Antibody Fv variants against the OCT domain of Obg

The target is the OCT domain of the GTPase Obg from Bacillus subtilis.

Target sequence: TMENEEVPFNITRDPDGVFVLSGDSLERLFKMTDFSRDESVKRFARQMRGMGVDEALRERGAKDGDIIRLLEFEFEFID

Starting Fv, with heavy and light chains each numbered sequentially: VH: QVQLVQSGAEVKKPGASVKVSCKASGYKFTSHYIHWVRQAPGQGLEWMGYIFTYYGDTKYNEKFKGKATMTSDTSASTAYMELSSLRSDDTAVYYCARNHLLSLALHYWGQGTTVTVSS VL: DIVMTQSPSTLSASVGDRVTITCKASQSVSDDLAWYQQKPGKAPKLLISDATKLKSGVPSRFSGSGSGTEFTLTISSLQPDDFATYFCQQYDSLPYTFGQGTKLEIK

Predicted starting complex, target first:
Amino acid sequence: TMENEEVPFNITRDPDGVFVLSGDSLERLFKMTDFSRDESVKRFARQMRGMGVDEALRERGAKDGDIIRLLEFEFEFID
Amino acid sequence: QVQLVQSGAEVKKPGASVKVSCKASGYKFTSHYIHWVRQAPGQGLEWMGYIFTYYGDTKYNEKFKGKATMTSDTSASTAYMELSSLRSDDTAVYYCARNHLLSLALHYWGQGTTVTVSS
Amino acid sequence: DIVMTQSPSTLSASVGDRVTITCKASQSVSDDLAWYQQKPGKAPKLLISDATKLKSGVPSRFSGSGSGTEFTLTISSLQPDDFATYFCQQYDSLPYTFGQGTKLEIK
Repeated sequence: TMENEEVPFNITRDPDGVFVLSGDSLERLFKMTDFSRDESVKRFARQMRGMGVDEALRERGAKDGDIIRLLEFEFEFID
Repeated sequence: QVQLVQSGAEVKKPGASVKVSCKASGYKFTSHYIHWVRQAPGQGLEWMGYIFTYYGDTKYNEKFKGKATMTSDTSASTAYMELSSLRSDDTAVYYCARNHLLSLALHYWGQGTTVTVSS
Repeated sequence: DIVMTQSPSTLSASVGDRVTITCKASQSVSDDLAWYQQKPGKAPKLLISDATKLKSGVPSRFSGSGSGTEFTLTISSLQPDDFATYFCQQYDSLPYTFGQGTKLEIK
């Protein structure tokens, strides 16, 4: 599949239309982040932006307010 | 759509306590912080602290430590803030607000709860 | 605590005017700066996050600029709906702090 290339993340859709983020680099980053600390959350957000996650989601048809899931967290796409 | 609906106005006497609720809907409650912000009459906004609802971890503005206690009930998708030992200068509108995971700006706000402390 | 200083405190303007509100931080807050609009009796409403990012649904006449210690909110052509109080907020360092507010009044 397309996700066999060595990319930092992958995007799939579940049956409910949620955009599911995965991939070794992104998941490792997520698991290393202490989401109880705002500094860690901000660092995580900057790293996701730097990986091009927003652009990739937009290219896959994500619109403002669509739900994104990364492991146990869900959040809205902000376009 | 994300909504935060707060409990109704409260009138209290000095020395009492009050517990304000903030019921969330339209999103996964355990994925986000709930912040509390105070606005005294005729004054600006003050950030009081937040709770990360996944673990229940809190951070308080030092000014409000000992005054405010923030908790949550994930089964009810509700955050709470309790104010103890109320004084007249605790009279204010108290807002709950939620940030976005990728930004700590406060994207969603409750309608506010007026707490009036008078003898 | 990082002190956020807004100017002016009150601004009188007419429909159609271009208005600028400034916000100065006592130390660098990078681009971790938001602008909110608040009308009497209502909760604040986010206009701009990360110094320059316009929230979806906010009219394009609103714009934000700046980084570090000095930030501006600009309304390019003032509309009746824009008369309100505006607050900046830093979220670079705890405790998060707001500016004192700028009341924008109709002239």

All structures and outcomes here are predictions from a structural model, plausible but unverified by measurement.

Step 1. Q: What does heavy D57Y in CDR-H2 do?
A: Predicted affinity holds steady, and the starting design remains the parent sequence. Aspartate's hydrogen bond to target S36 gives way to a ring lying against target F35 and S36, perhaps an even trade.

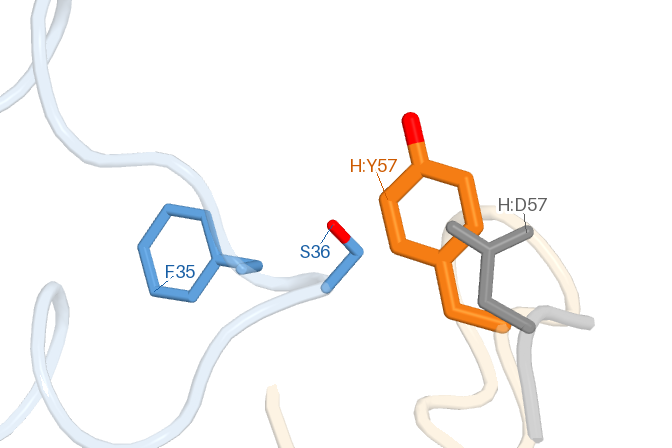
Heavy D57Y beside target F35 and S36, with the old side chain gray, the new one orange and target residues blue. In every panel, a dashed line is a polar contact in that particular model; a bond that most other predictions lack is treated as absent in the text.

Step 2. Q: How does light S56R in CDR-L2 fare?
A: The calculation has no preference, so serine stays. Arginine touches target D64 but loses serine's hydrogen bond to it and, despite the opposite charges, forms no salt bridge.

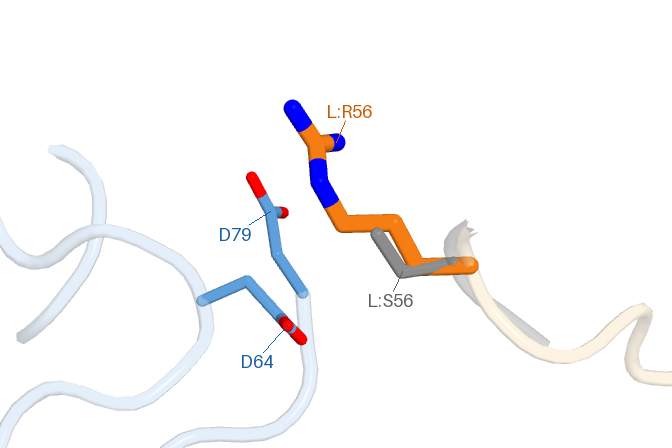
Light S56R with target D64 and D79.

Step 3. Q: What about heavy K28N in CDR-H1?
A: The predicted effect is neutral, and lysine stays. It hydrogen-bonds to the backbone of target E72 and rests against E74, while asparagine only grazes both, suggesting these contacts contribute little.

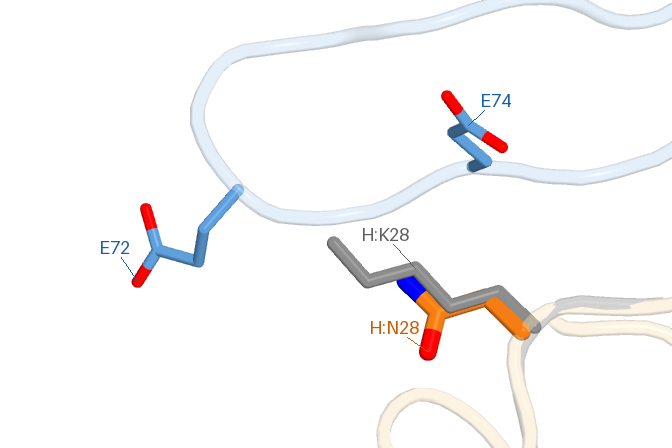
Heavy K28N with target E72 and E74.

Step 4. Q: What happens with heavy Y33K in CDR-H1 plus L101F and H107A in CDR-H3?
A: Predicted affinity rises, and this becomes the parent sequence. Lysine keeps tyrosine's hydrogen bond to the target F35 backbone and adds a salt bridge to target D38. Phenylalanine meets target F35, F73 and F75 as leucine did, while alanine lets go of target I78. The new charge pair may explain the gain, but no change is isolated.

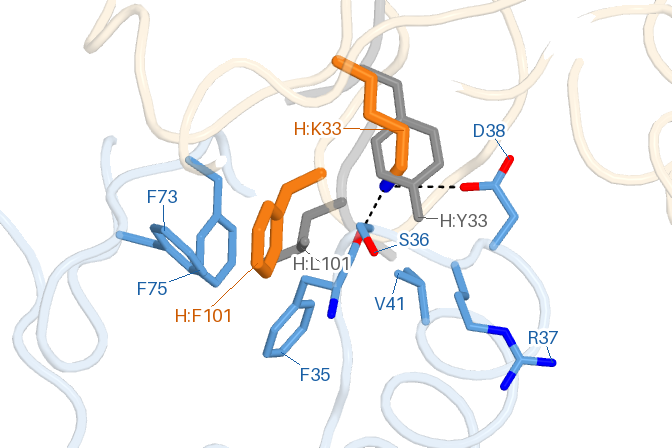
Heavy Y33K and L101F with target F35, D38, F73 and F75.

Step 5. Q: How do heavy K33D, H100N and F101I compare?
A: They are strongly disfavored by the calculation and are dropped. The model cannot place the binder reliably, so its new contacts are unknown. One plausible cause is that aspartate repels target D38 where lysine attracted it.

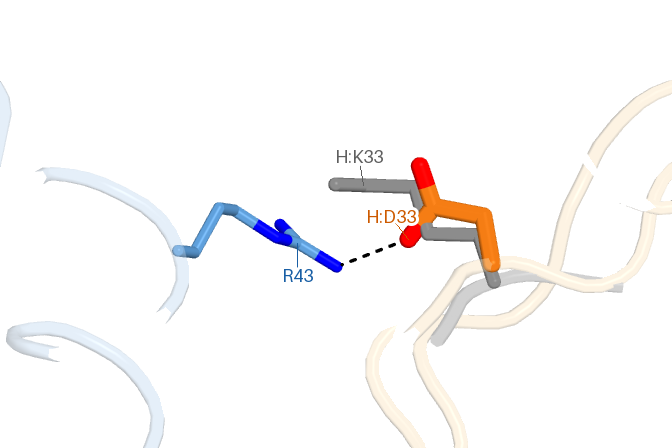
Heavy K33D with target R43, the old binder overlaid on the new pose.

Step 6. Q: What does heavy H100V in CDR-H3 do?
A: The modelled interaction gets weaker, so histidine stays. Both side chains touch target I78, so the direct contact offers no explanation. The cost may be indirect, as heavy K33 loses its contacts with target F35 and S36.

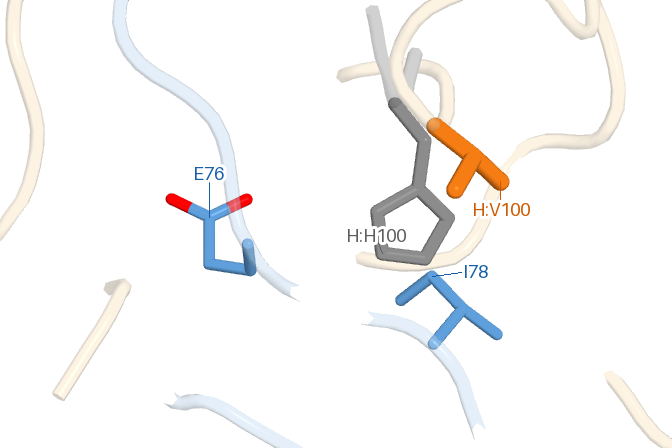
Heavy H100V with target E76 and I78.

Step 7. Q: What if heavy Y50H and D57N in CDR-H2 join light D32W in CDR-L1 and D92E in CDR-L3?
A: The variant ties in silico and is not kept. Heavy H50 and N57 still hydrogen-bond to target D38 and S36, respectively, and light E92 retains its backbone bond to target K42. Tryptophan replaces the salt bridge to target K42 with packing against K42 and R46, which may compensate.

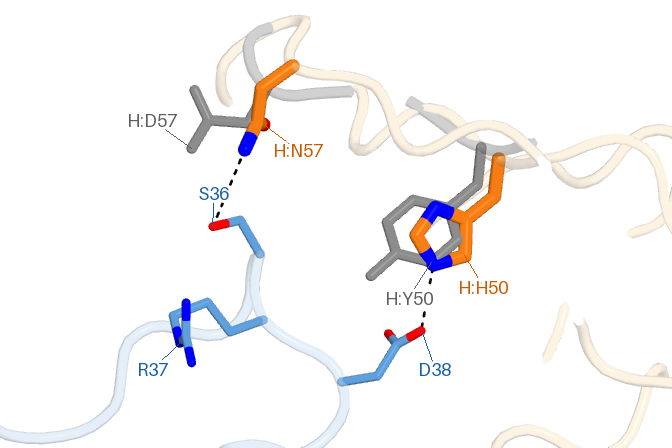
Heavy Y50H and D57N with target S36, R37 and D38.

Step 8. Q: How do heavy K28T, K33D and F101I fare with light K53R in CDR-L2?
A: Predicted affinity falls sharply, and the parent sequence stands. No trustworthy binding arrangement emerges. Heavy K33D and F101I recur from step 5, casting suspicion on the reversed charge near target D38, the branched isoleucine among the target's phenylalanines, or both.

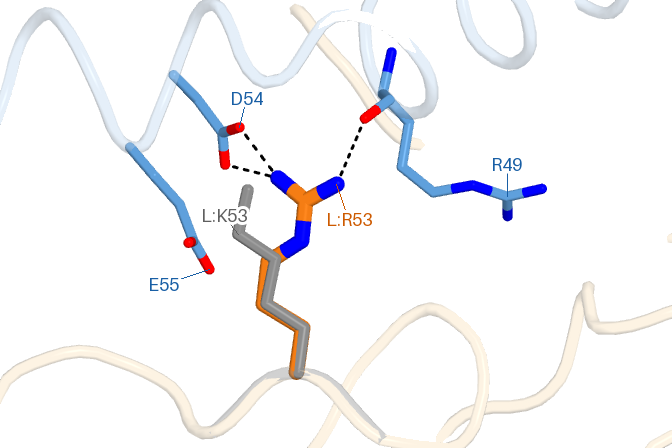
Light K53R with target R49, D54 and E55, the old binder overlaid on the new pose.

Step 9. Q: What does heavy H100N do alone?
A: The modelled interaction is about as strong, and histidine stays. Asparagine preserves the contact with target I78. Since valine did too but fared worse, this position may prefer a polar side chain.

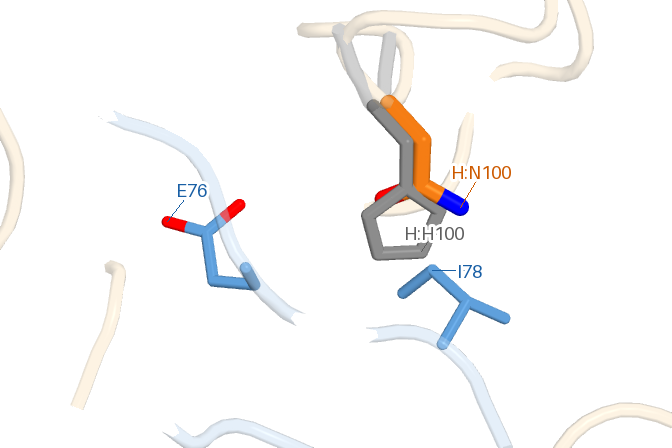
Heavy H100N with target E76 and I78.

Step 10. Q: What about heavy F101G in CDR-H3?
A: It outperforms the parent sequence in silico and replaces it. The ring's contacts with target F35, F73 and F75 vanish, but glycine's backbone hydrogen-bonds to target E76. Phenylalanine may be too bulky here, whereas flexible glycine could let the loop settle against the target strand.

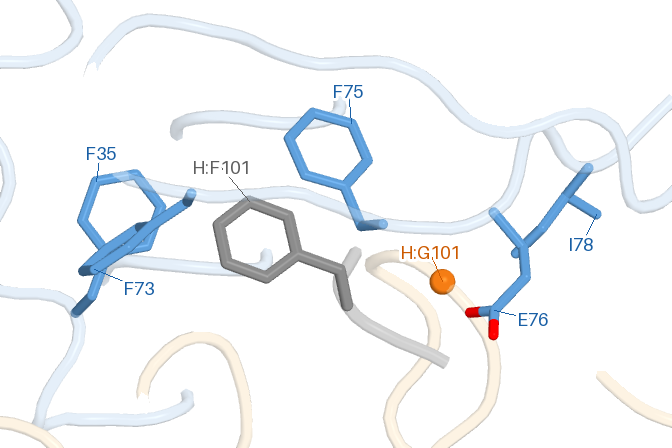
Heavy F101G with target F35, F73, F75 and E76.

Step 11. Q: What follows from heavy K28T and H100N with light S30D in CDR-L1 and K55R in CDR-L2?
A: Predicted affinity hardly moves, so none is kept. Threonine hydrogen-bonds to target E74 instead of the E72 backbone, and asparagine holds target I78 but releases E76. Neither light position engages the target steadily, before or after.

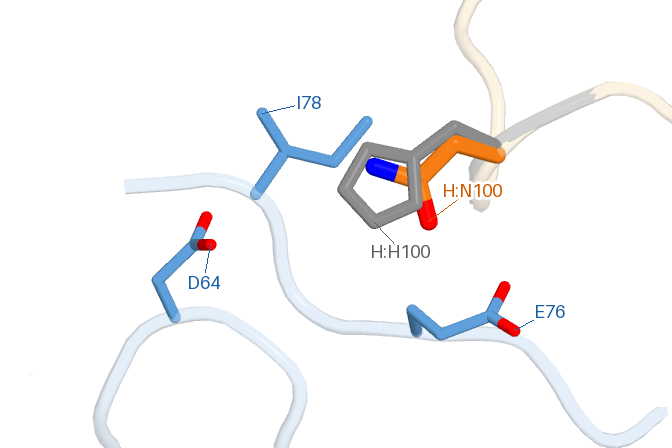
Heavy H100N with target D64, E76 and I78.

Step 12. Q: How does heavy K33R fare with N99A and S103D in CDR-H3 and light Y91H in CDR-L3?
A: The predicted effect is negative, and the set is dropped. Arginine preserves the salt bridge to target D38, and alanine, like asparagine, makes no lasting contact. Aspartate presses against hydrophobic target I78, while histidine's backbone bonds to target K42. Heavy G101 loses its bond to target E76, one possible cause among several.

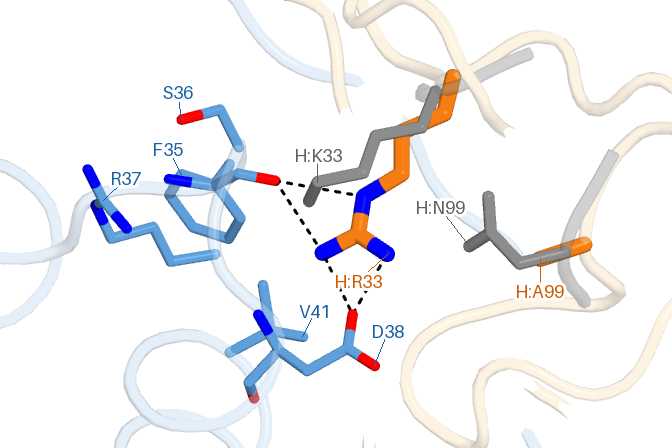
Heavy K33R and N99A with target F35, S36 and D38.

Step 13. Q: What do heavy Y50R in CDR-H2 and R98E and G101R in CDR-H3 do?
A: The modelled interaction gets much weaker, so the parent sequence stands. Heavy R50 gains a salt bridge to target D38, and heavy R101 bonds to the backbone of target E74 and F75 in place of glycine's bond to E76. However, heavy R98E removes the salt bridge to target E76, and heavy H32 loses its hold on that strand. These losses may outweigh the gains.

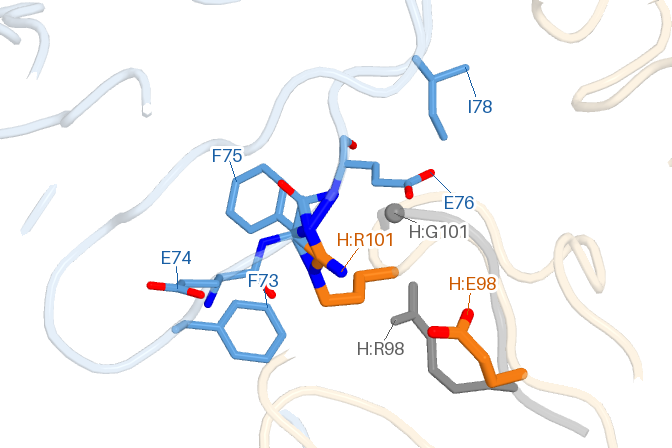
Heavy G101R and R98E with target F73, E74, F75 and E76.

Step 14. Q: And heavy G101Y alone?
A: It underperforms by a wide margin in silico, and glycine stays. Tyrosine touches target I68, F75, E76 and I78 and hydrogen-bonds to D54, but the backbone bond to E76 is gone. As with phenylalanine, a large ring may fit this loop poorly despite its added contacts.

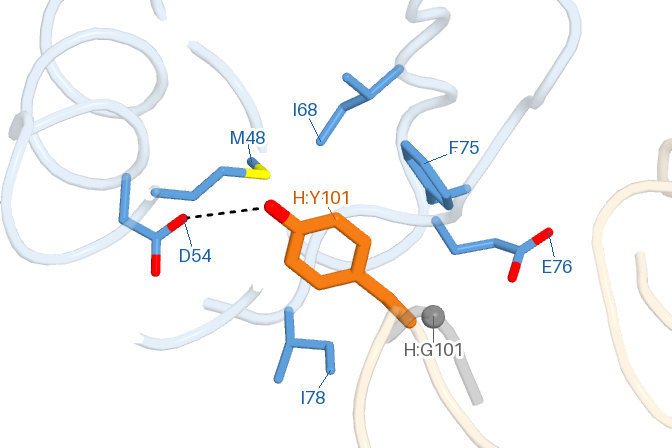
Heavy G101Y with target D54, I68, F75, E76 and I78.

Step 15. Q: What comes of heavy D57T, N99G and G101L with light K55R?
A: The set is slightly favored by the calculation and becomes the parent sequence. Leucine exchanges glycine's backbone bond for hydrophobic contact with target F35, F73 and F75. Threonine keeps the hydrogen bond to target S36, and arginine newly reaches target I78. Heavy G99 makes no steady contact but might loosen the loop. The credit cannot be divided.

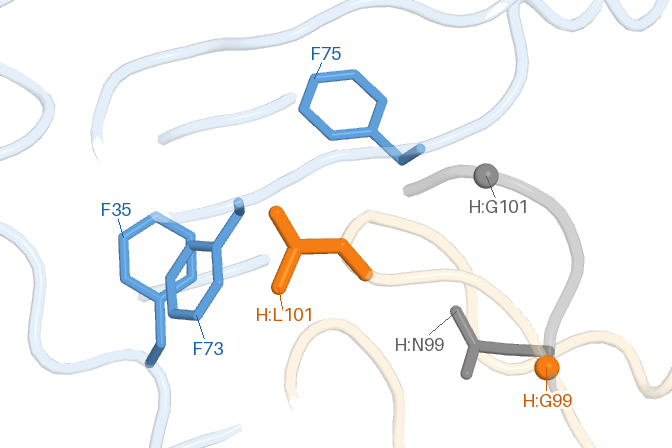
Heavy G101L and N99G with target F35, F73 and F75, the old binder overlaid on the new pose.

Step 16. Q: How does heavy Y54H in CDR-H2 fare with light D32Y and R55F?
A: The predicted effect is negligible, and nothing is carried forward. Histidine covers target E72 and F73 as tyrosine did, while light F55 lets go of target I78. Light Y32 loses the salt bridge to target K42 but lies against it and hydrogen-bonds to target R46, perhaps compensating.

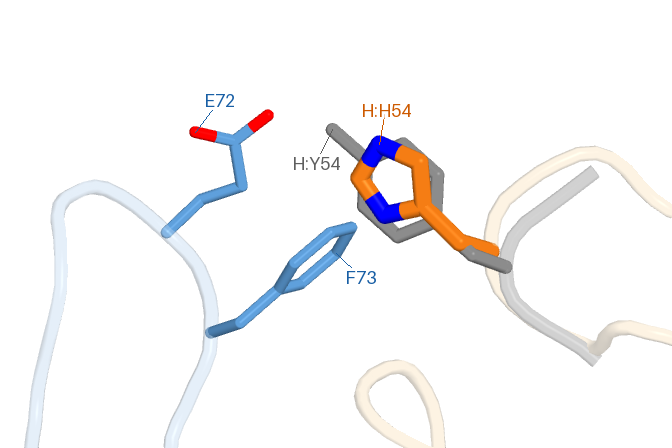
Heavy Y54H with target E72 and F73.

Step 17. Q: What if heavy K28T and H100N accompany L104F in CDR-H3?
A: Predicted affinity falls, and the set is dropped. Threonine again bonds to target E74, and asparagine holds target E76 but loses F75 and I78. Phenylalanine extends leucine's contact with target D38 to V41 and K42, while the salt bridges to D38 and K42 disappear. Crowding at this helix is a plausible cause, though heavy L104F is not tested alone.

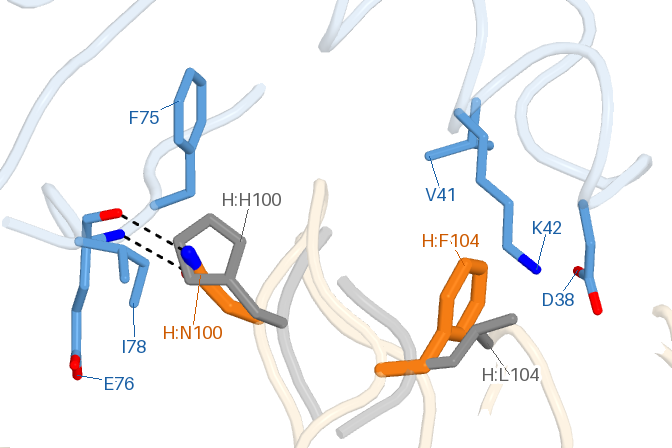
Heavy H100N and L104F with target D38, V41, K42 and E76.

Step 18. Q: What does heavy H100N alone do in this parent sequence?
A: The two are level in silico, so histidine stays. Asparagine loses target F75 but preserves the contact with I78 and the hydrogen bond to the E76 backbone, which its amide can supply much as histidine does.

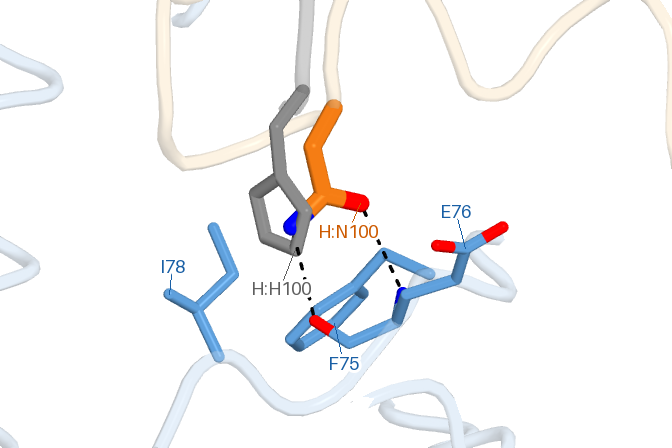
Heavy H100N with target F75, E76 and I78.

Step 19. Q: What about heavy K28T, K33F and H100N with Y55D in CDR-H2?
A: The predicted effect is strongly negative, and the parent sequence stands. Phenylalanine touches target V41 but cannot replace lysine's salt bridge to D38, and heavy Y50 loses that aspartate too. Heavy D55 gives up a faint contact with target S36, while threonine and asparagine bond to target E74 and E76. Leaving target D38 without these partners may be the main cost, though the changes are not separated.

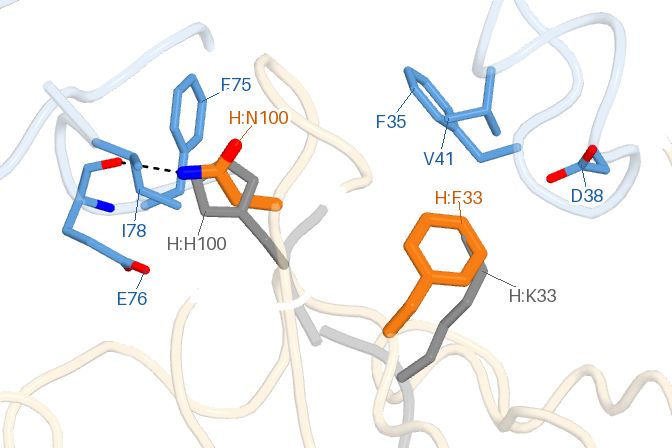
Heavy H100N and K33F with target D38, V41, F75 and E76.

The best design overall comes from step 15. It carries heavy Y33K, D57T, N99G and H107A and light K55R, with leucine back at heavy 101. It far outperforms the start in silico, and its interface is modelled with confidence.

Final sequence: VH: QVQLVQSGAEVKKPGASVKVSCKASGYKFTSHKIHWVRQAPGQGLEWMGYIFTYYGTTKYNEKFKGKATMTSDTSASTAYMELSSLRSDDTAVYYCARGHLLSLALAYWGQGTTVTVSS VL: DIVMTQSPSTLSASVGDRVTITCKASQSVSDDLAWYQQKPGKAPKLLISDATKLRSGVPSRFSGSGSGTEFTLTISSLQPDDFATYFCQQYDSLPYTFGQGTKLEIK

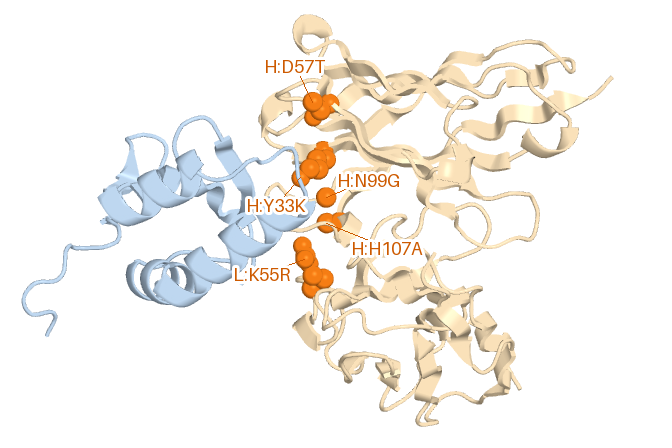
The final complex, with the target pale blue, the binder pale orange and side chains that differ from the start as orange spheres.

The predictions favor a binder that pairs the target's acidic residues with positive charges: heavy K33 with target D38, supported by hydrogen bonds from heavy Y50 and light Y96, and heavy R98 with target E76. Hydrophobic heavy F52, L101 and L102 cover the patch formed by target F35, F73 and F75, while heavy S31, H32 and H100 hydrogen-bond to the target strand's backbone. Heavy 101 appears to suit glycine or leucine, and heavy 100 a polar histidine or asparagine. Heavy 28 and 57 and light 32 and 56 are more tolerant.

The calculation disfavors aromatic rings at heavy 101 and valine at heavy 100. Judging only from combined changes, it also argues against aspartate or phenylalanine at heavy 33, glutamate at heavy 98 and phenylalanine at heavy 104.